Q: The target is TDP-4-oxo-6-deoxy-D-glucose transaminase from Acetoanaerobium.

Target sequence: MEIPFHKEYHFEQELEYVKDAFDIGVTASDGKYTSKAKALLKDKFGFQEVYMTTSATHALEMAALILDFKQGDEVILASFNFPSAANCIVLRGATPVFVDLDPKTMNISPKEIEKNISSKTKAIIVMHYAGIACDMDKIMEISKKYKLPVIEDAAQALGSKFYDKNLGSMGDMACISFHSTKNVIAGEAGCLIINRKDKEWLKKAEIIRQKGTNRQDLINGKVSKYEWVDQGSSYCPSEILMAVLCSQLENFDRINSNRKKLAGVYLERLNKKKYKNYFRPMILPEYANSNNHIFYIITKNKIIRDELQIFLKKHNIGSAFHFIPLHNSIMGKKYGFDCNKLKYTDNLSQRLLRLPLYNSISEKEINYVCDYIDNFVGEQIL

Starting minibinder: MIEAWLMDKDGFVLYKVDLTEEELEEIREYYESWSEDFKDDDDKDPVIFYVELNGRLLEVRVKK

Computed backbone of the complex, before any changes:
């Protein structure tokens, strides 16, 4: 049996929508399927203003441009993170300030955020790791106290909740990814969400998304001439990818329910006393309702993590560690962030292993993965 | 303080269950085997585990 770490799943309806996009003859951006995708996202998840983008990375770059990050500004984020969160800061000449994790969730620690706020702090970026909610009550309390915007990096988190609230709906801005590795996919796509009713931000988002031009005002008849009016880039996704996304979004409840069942098999198999000297599964806080994007385990030490990954690979089972913490990366060391003050980040990132979880994996395949994990533990006893 | 809820195989929480003294001790032992990960954590929020005991999948909450 061969079990890859990840596998895309597509619906036949996707081809029907793509064909319709071709029949309409609008394949670039901002047609029927962009409008439909925005409506589906707003209706299903209660998002305020939605701007479809070419990726979540590009949505973060738009947020950085809207908030006008620049040299002398600092932006707080976790070091256990995808590079795009730091790059949107660095590309603007601003400085990332890396803070430590909550050891329960691998998410940014609210206490560490507050401890690192300075007069230079411009914003806070919080990533919902694995689709597990950050403590958004504490984070938004800090946001209000210090008058700092919060960006939710919800790239992994479509359909996850903090209590009864959808992730991406609570911060001042948020991003979602529809990259082929996510629960709901369109190859390469994302969106920026703006939840604060700020006319300046909304206008900037329209202009920045459209190459820094007044195109939207021209289309709406508010101006008579197409003109370069501000900074921006080509952040608009193709109608072809939006057609794919619409089909995926219409099937969201099936995807979400199926992933919950599949993650439940891992929980049932791997939450046993016999593993206590080898690994533990991920922990969910009381406030988190996960979309089950990732199932991961934390091993007792790095050696066990690495040996388990090698063992699974020998048996044709894909698994993966995750981020090298940004402060310990080549670029992070270039900025002088290679210090030992991020103890949970440094310790836990080396002990994390992601197990295969994707829309088309079967319960039988998950049980096969768990059988080999059990064999690995049995071989260590000998 | 340890409290537990029965879960179905699909991961839905069904209802709170009473734990025997033996079950409580097994949960304490499991929690203590991992407590090093959290020793410097100031957060008082409950830690939530999922554990199988006596053929039941349980959502377990441990308050520090």

A: Every structure and binding effect discussed here is computed, not measured.

Q: Tell me if changing the binder's Asp37 to Ser and Pro46 to Gln compromises binding.

A: Yes, predicted binding is weaker, so the start remains the baseline. The edits remove a charge from helix 1 and a rigid residue from a loop. Neither design can be placed reliably on the target, so contacts cannot explain the difference.

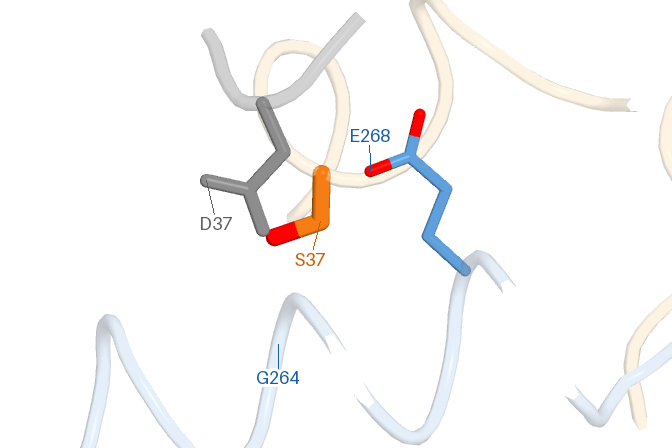
Asp37 to Ser near target Gly264 and Glu268, with the old binder laid onto the new pose; the old side chain is gray, the new orange and target residues blue. The close-ups each come from a single predicted structure, whose polar contacts are dashed; the text goes by what most predictions agree on, which may be fewer bonds.

Q: What's the binding verdict on Asp41 to Tyr with Leu57 to Phe?

A: Favorable: stronger predicted binding, and both edits enter the baseline. The binder now has a credible pose. In a loop, Tyr41 lies against target Asp102, Pro103, Ser109 and Tyr344, hydrogen-bonding to Ser109 and, through its backbone, to Tyr344. On strand 3, Phe57 covers target Leu267 and Glu268. Larger rings may bury more surface, and removing an acid near Asp102 may ease repulsion, but neither edit is tested alone.

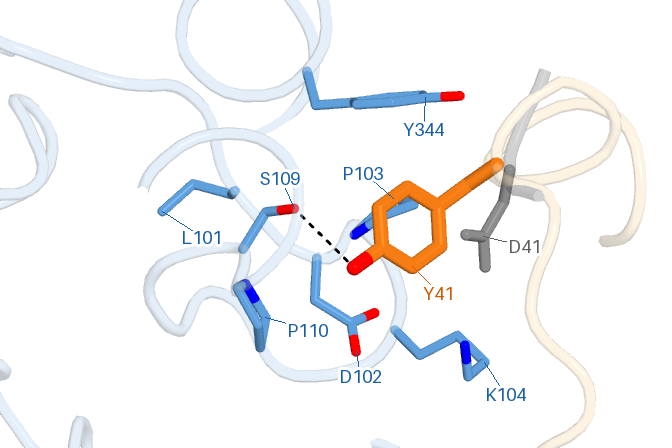
Asp41 to Tyr, with target Asp102, Pro103, Ser109 and Tyr344.

Q: Label the design with Tyr30 to Gln and Tyr41 to His as gain, loss or neutral for binding.

A: A predicted loss, so the baseline stands. Tyr30, on helix 1, rests against target Lys273 and Lys276 in the baseline, while the variant has no dependable pose. The shorter histidine may fail to match Tyr41's packing and its bond to target Ser109, though either edit could be responsible.

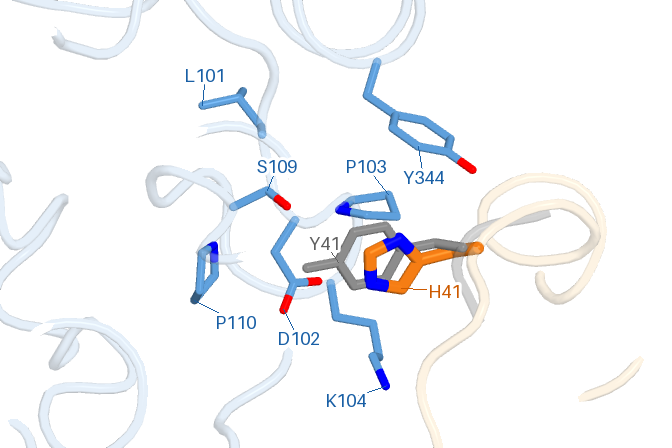
Tyr41 to His, with target Pro103, Ser109 and Tyr344.

Q: Do Tyr30 to Leu and Asp45 to Thr compromise binding?

A: They don't; they greatly strengthen predicted binding, and both are kept. Position 30 moves from target Lys273 and Lys276 to Asn271 and Lys272. Loop position 45 gives up a salt bridge to target Lys138, escapes the like charge of Asp135 and settles against Pro285 and Tyr287.

Binder Asp43 now pairs with Lys138, and binder Pro46 and Ile48 gain backbone-to-backbone hydrogen bonds with target Glu286 and Leu284, although binder Glu52 stops packing against Lys272. Together the edits seem to seat the loop and strand 2 better.

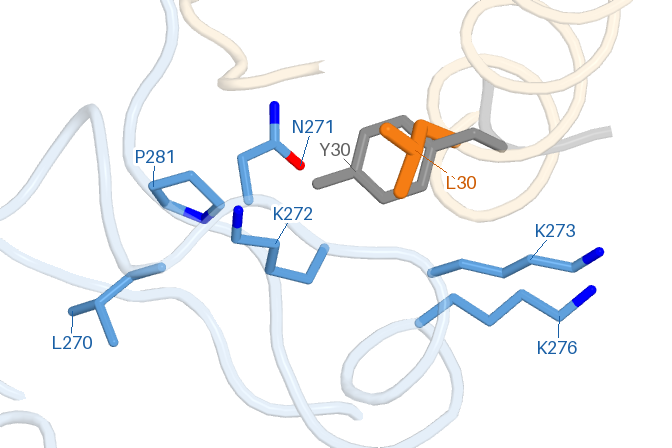
Tyr30 to Leu, with target Asn271, Lys272, Lys273 and Lys276.

Q: What's the verdict on Glu26 to Arg, Leu30 to Glu and Asp43 to Pro?

A: Unfavorable: much weaker modelled binding, with no reliable placement, so none is kept. In the baseline, helix residue Glu26 grazes target Lys273, Leu30 supplies nonpolar packing, and loop residue Asp43 bridges target Lys104 and Lys138 despite nearby Asp102. Proline cannot make those bridges, and arginine could repel Lys273, but the three effects cannot be separated.

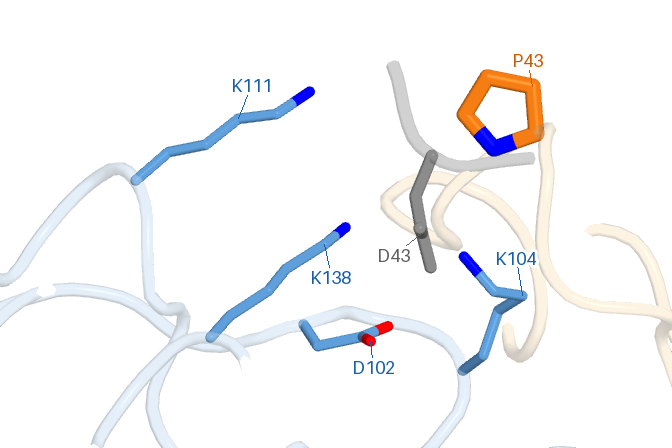
Asp43 to Pro, laid onto the earlier pose, with target Asp102, Lys104 and Lys138.

Q: Gain, loss or neutral for Leu30 to Tyr with Asp37 to Gln?

A: A large predicted loss, and the baseline holds. Asp37, on helix 1, forms salt bridges with target Arg280 and Arg351 and touches Leu348. The variant has no trustworthy pose. Neutral glutamine probably suits those arginines less well, although restoring the bulky tyrosine at position 30 may also cost something.

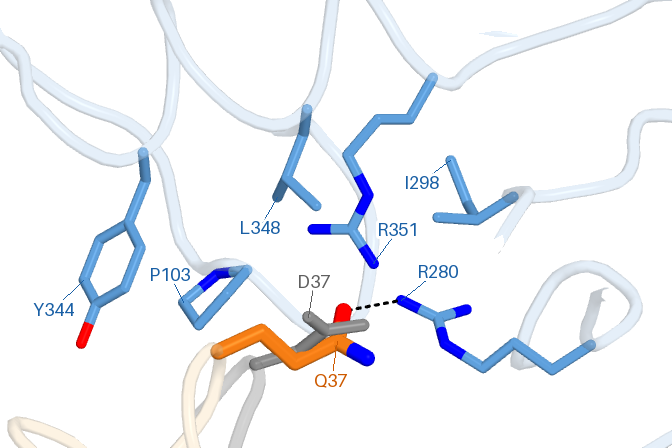
Asp37 to Gln, with target Arg280, Leu348 and Arg351.

Q: Tell me if Phe12 to Asn, Trp34 to Tyr and Lys44 to Asp compromise binding.

A: No, they strengthen computed binding, and all three join the baseline. Loop residue Phe12 only brushes target Lys260, whereas Asn12 hydrogen-bonds to it. On helix 1, Tyr34 keeps tryptophan's contact with target Arg280, adds Pro281 and Asn271, and hydrogen-bonds to the latter. Loop position 44 makes no lasting contact either way.

Binder Asp37 gains packing against Arg280, while Leu30 leaves target Lys272, and binder Tyr50 and Glu52 lose backbone hydrogen bonds to Asn271 and Lys272. The new contacts plausibly outweigh these losses, with no single edit taking the credit.

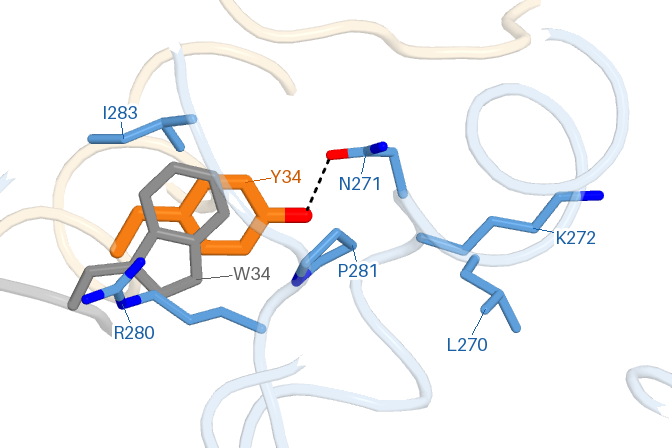
Trp34 to Tyr, with target Asn271, Arg280 and Pro281.

Q: What's the binding verdict on Asp43 to Glu with Arg61 to Phe?

A: Unfavorable: predicted binding is far weaker, and both are dropped. Asp43 bridges target Lys104 and Lys138 close to the acidic Asp102 and Asp135, so a longer acid might upset that balance. Arg61, on strand 3, only skims target Glu286. With no convincing pose for the variant, the cause stays uncertain.

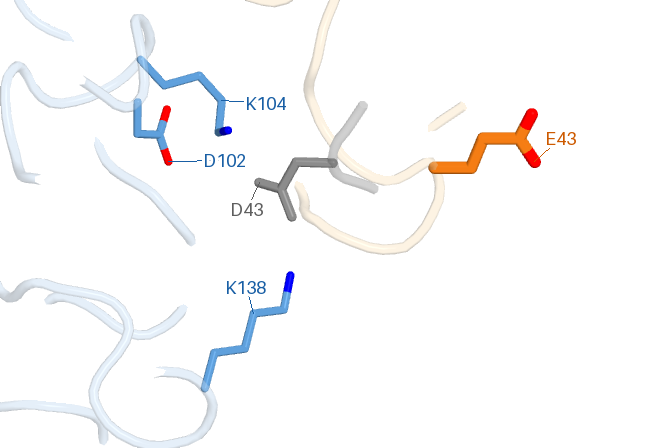
Asp43 to Glu, laid onto the earlier pose, with target Asp102, Lys104 and Lys138.

Q: How would you label Asp37 to Leu with Ile48 to Asp?

A: A large loss in expected binding, leaving the baseline unchanged. No reliable pose emerges. Leucine cannot replace Asp37's salt bridges to target Arg280 and Arg351. On strand 2, Ile48 bonds to the backbone of target Leu284 and lies against Leu284 and Glu286, so aspartate would put a charge beside a nonpolar side chain and another acid. Either mismatch could matter.

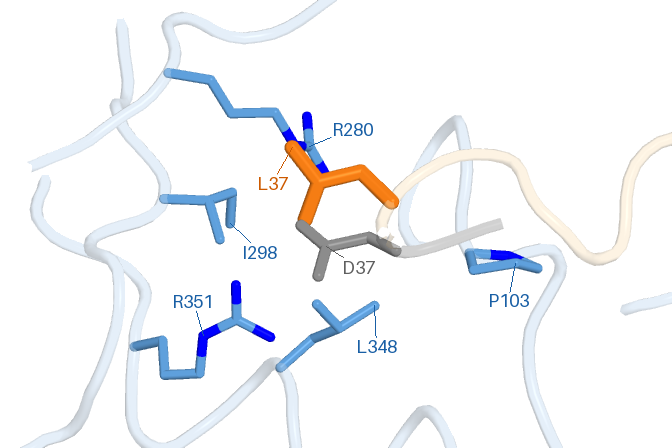
Asp37 to Leu, laid onto the earlier pose, with target Arg280, Leu348 and Arg351.

Q: Do Ile48 to Phe and Tyr50 to Thr compromise binding?

A: Yes, severely in the prediction, so neither is kept. Both sit on strand 2, and the binder's placement becomes uncertain. Phenylalanine may crowd the place Ile48 fills against target Leu284 and Glu286, while threonine may be too short to reach target Leu267 as Tyr50 does.

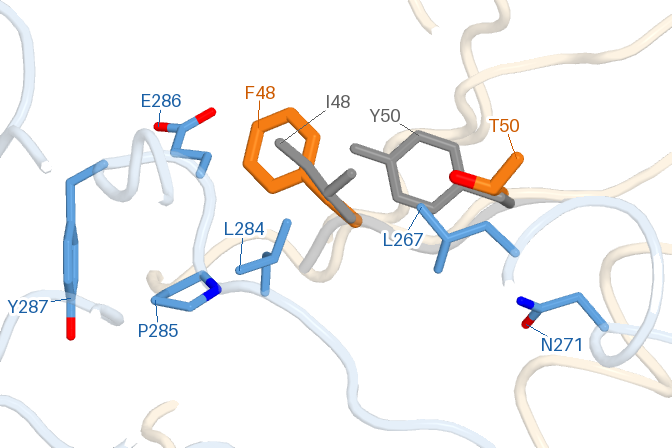
Ile48 to Phe and Tyr50 to Thr, laid onto the earlier pose, with target Leu267, Leu284 and Glu286.

Q: What's the verdict on Tyr34 to Arg with Phe38 to Ser?

A: Unfavorable: weaker modelled binding, so the baseline stays. Arg34 still hydrogen-bonds to target Asn271, adds a bond to its backbone and touches Arg280, but loses Pro281. One helical turn along, Phe38 covers target Pro103, Lys104 and Ile283, whereas serine reaches only Pro103. Binder Asp37 and Ile48 also lose packing against target Arg280 and Leu284. The extra bond apparently cannot repay the lost surface.

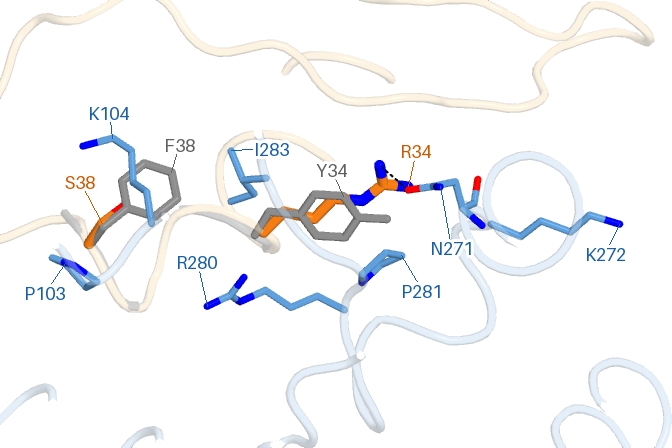
Tyr34 to Arg and Phe38 to Ser, with target Pro103, Asn271, Arg280 and Ile283.

Q: Is Leu30 to Val with Asp43 to Pro a gain, a loss or neutral?

A: A large predicted loss, and neither carries forward. Leu30 leans on target Lys273 and Asp43 pairs with target Lys104 and Lys138, but neither replacement holds a stable contact. Valine is shorter and less suited to helices, and proline has no charge, so both may contribute.

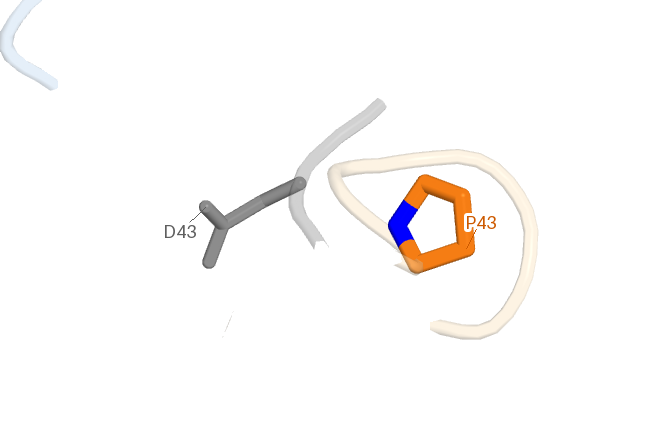
Asp43 to Pro, with the old binder laid onto the new pose and no target residue close enough to draw.

Q: Tell me if Leu30 to Gly, Phe49 to Asp and Phe57 to Ile compromise binding.

A: Yes, computed binding falls sharply, and the baseline stands. The variant cannot be placed with confidence. Glycine removes the side chain that meets target Lys273 and may loosen the helix. Isoleucine lacks the ring covering target Leu267 and Glu268. Phe49, on strand 2, has only glancing contact with target Asn271 and Ile283, so a charge there might instead disturb the binder's fold.

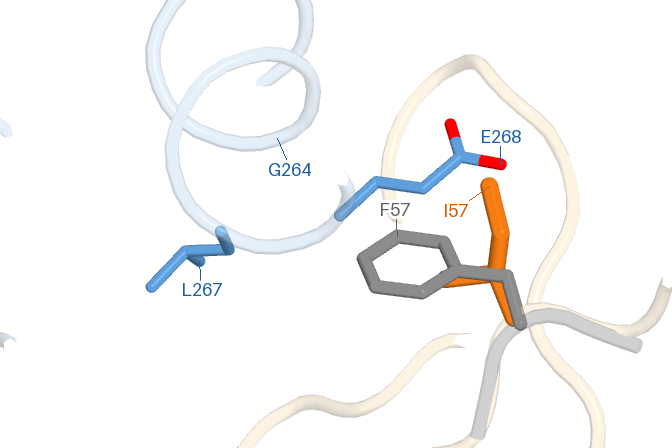
Phe57 to Ile, laid onto the earlier pose, with target Gly264, Leu267 and Glu268.

Q: What's the binding verdict on Asn12 to Tyr with Phe38 to Leu?

A: Unfavorable: weaker predicted binding, so both are set aside. Tyr12 trades the hydrogen bond to target Lys260 for packing, and Leu38 keeps target Pro103 and Lys104 but misses Ile283. Binder Tyr34 shifts its packing from target Asn271 to Ile283, binder Glu52 gains contact with Lys272, and binder Ile48 loses packing against Leu284. The rearrangement seems not to compensate.

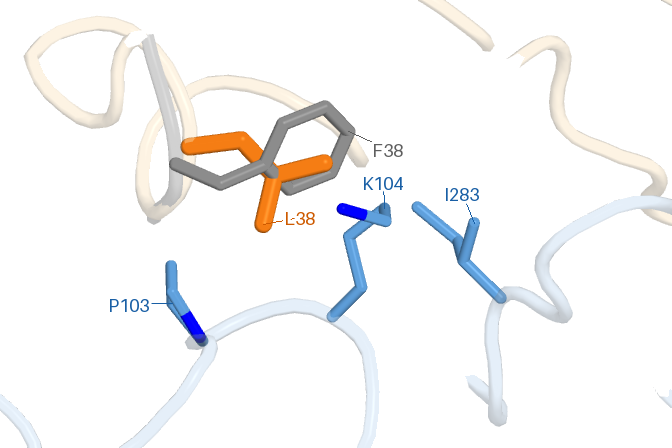
Phe38 to Leu, with target Pro103, Lys104 and Ile283.

Q: Label Glu29 to Tyr, Asp43 to Tyr and Val47 to Phe as gain, loss or neutral.

A: A predicted loss, and none is kept. On helix 1, Tyr29 touches target Lys273 and Lys276 without glutamate's salt bridges. Tyr43 hydrogen-bonds to target Asp135 and rests on Lys138, giving up the bridges to Lys104 and Lys138. On strand 2, Phe47 meets target Lys104 and Ile283, as valine does.

Binder Leu30, Ser33 and Asp42 gain contacts with target lysines, while binder Thr45 and Ile48 lose packing against Pro285 and Leu284. The missing charge pairs are a plausible cause.

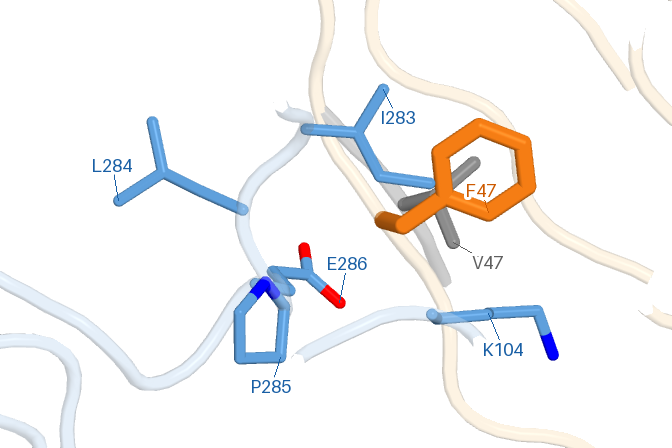
Val47 to Phe, with target Lys104, Ile283 and Leu284.

Q: Which design comes out best, and what does this target want from a binder?

A: The best carries Phe12 to Asn, Tyr30 to Leu, Trp34 to Tyr, Asp41 to Tyr, Lys44 to Asp, Asp45 to Thr and Leu57 to Phe. Its predicted binding is far better than the start's, with a confidently modelled interface.

Its sequence: MIEAWLMDKDGNVLYKVDLTEEELEEIRELYESYSEDFKDYDDDTPVIFYVELNGRFLEVRVKK

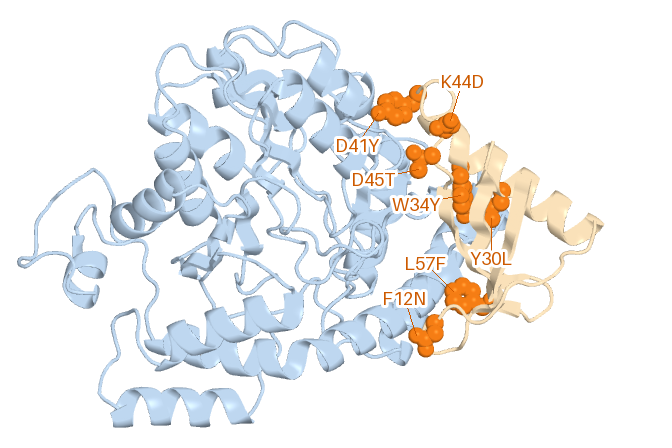
The whole final complex, with the target pale blue, the binder pale orange and side chains that differ from the start as orange spheres.

A: The predictions favor binder acids facing the target's basic residues: Asp37 at Arg280 and Arg351, Asp43 at Lys104 and Lys138, and Glu26 and Glu29 around Lys273. They favor rings at binder positions 34, 38, 41, 50 and 57, covering target patches around Pro281, Pro103 and Leu267. Leucine is preferred at binder position 30, a hydrogen-bonding asparagine at 12, a small neutral threonine at 45, and isoleucine at 48, where the two backbones pair.

They argue against removing those salt bridges, shrinking those rings, or placing acids at binder positions 45 and 48, near target Asp135 and Glu286. Because every design combines edits, each single-position preference remains an inference.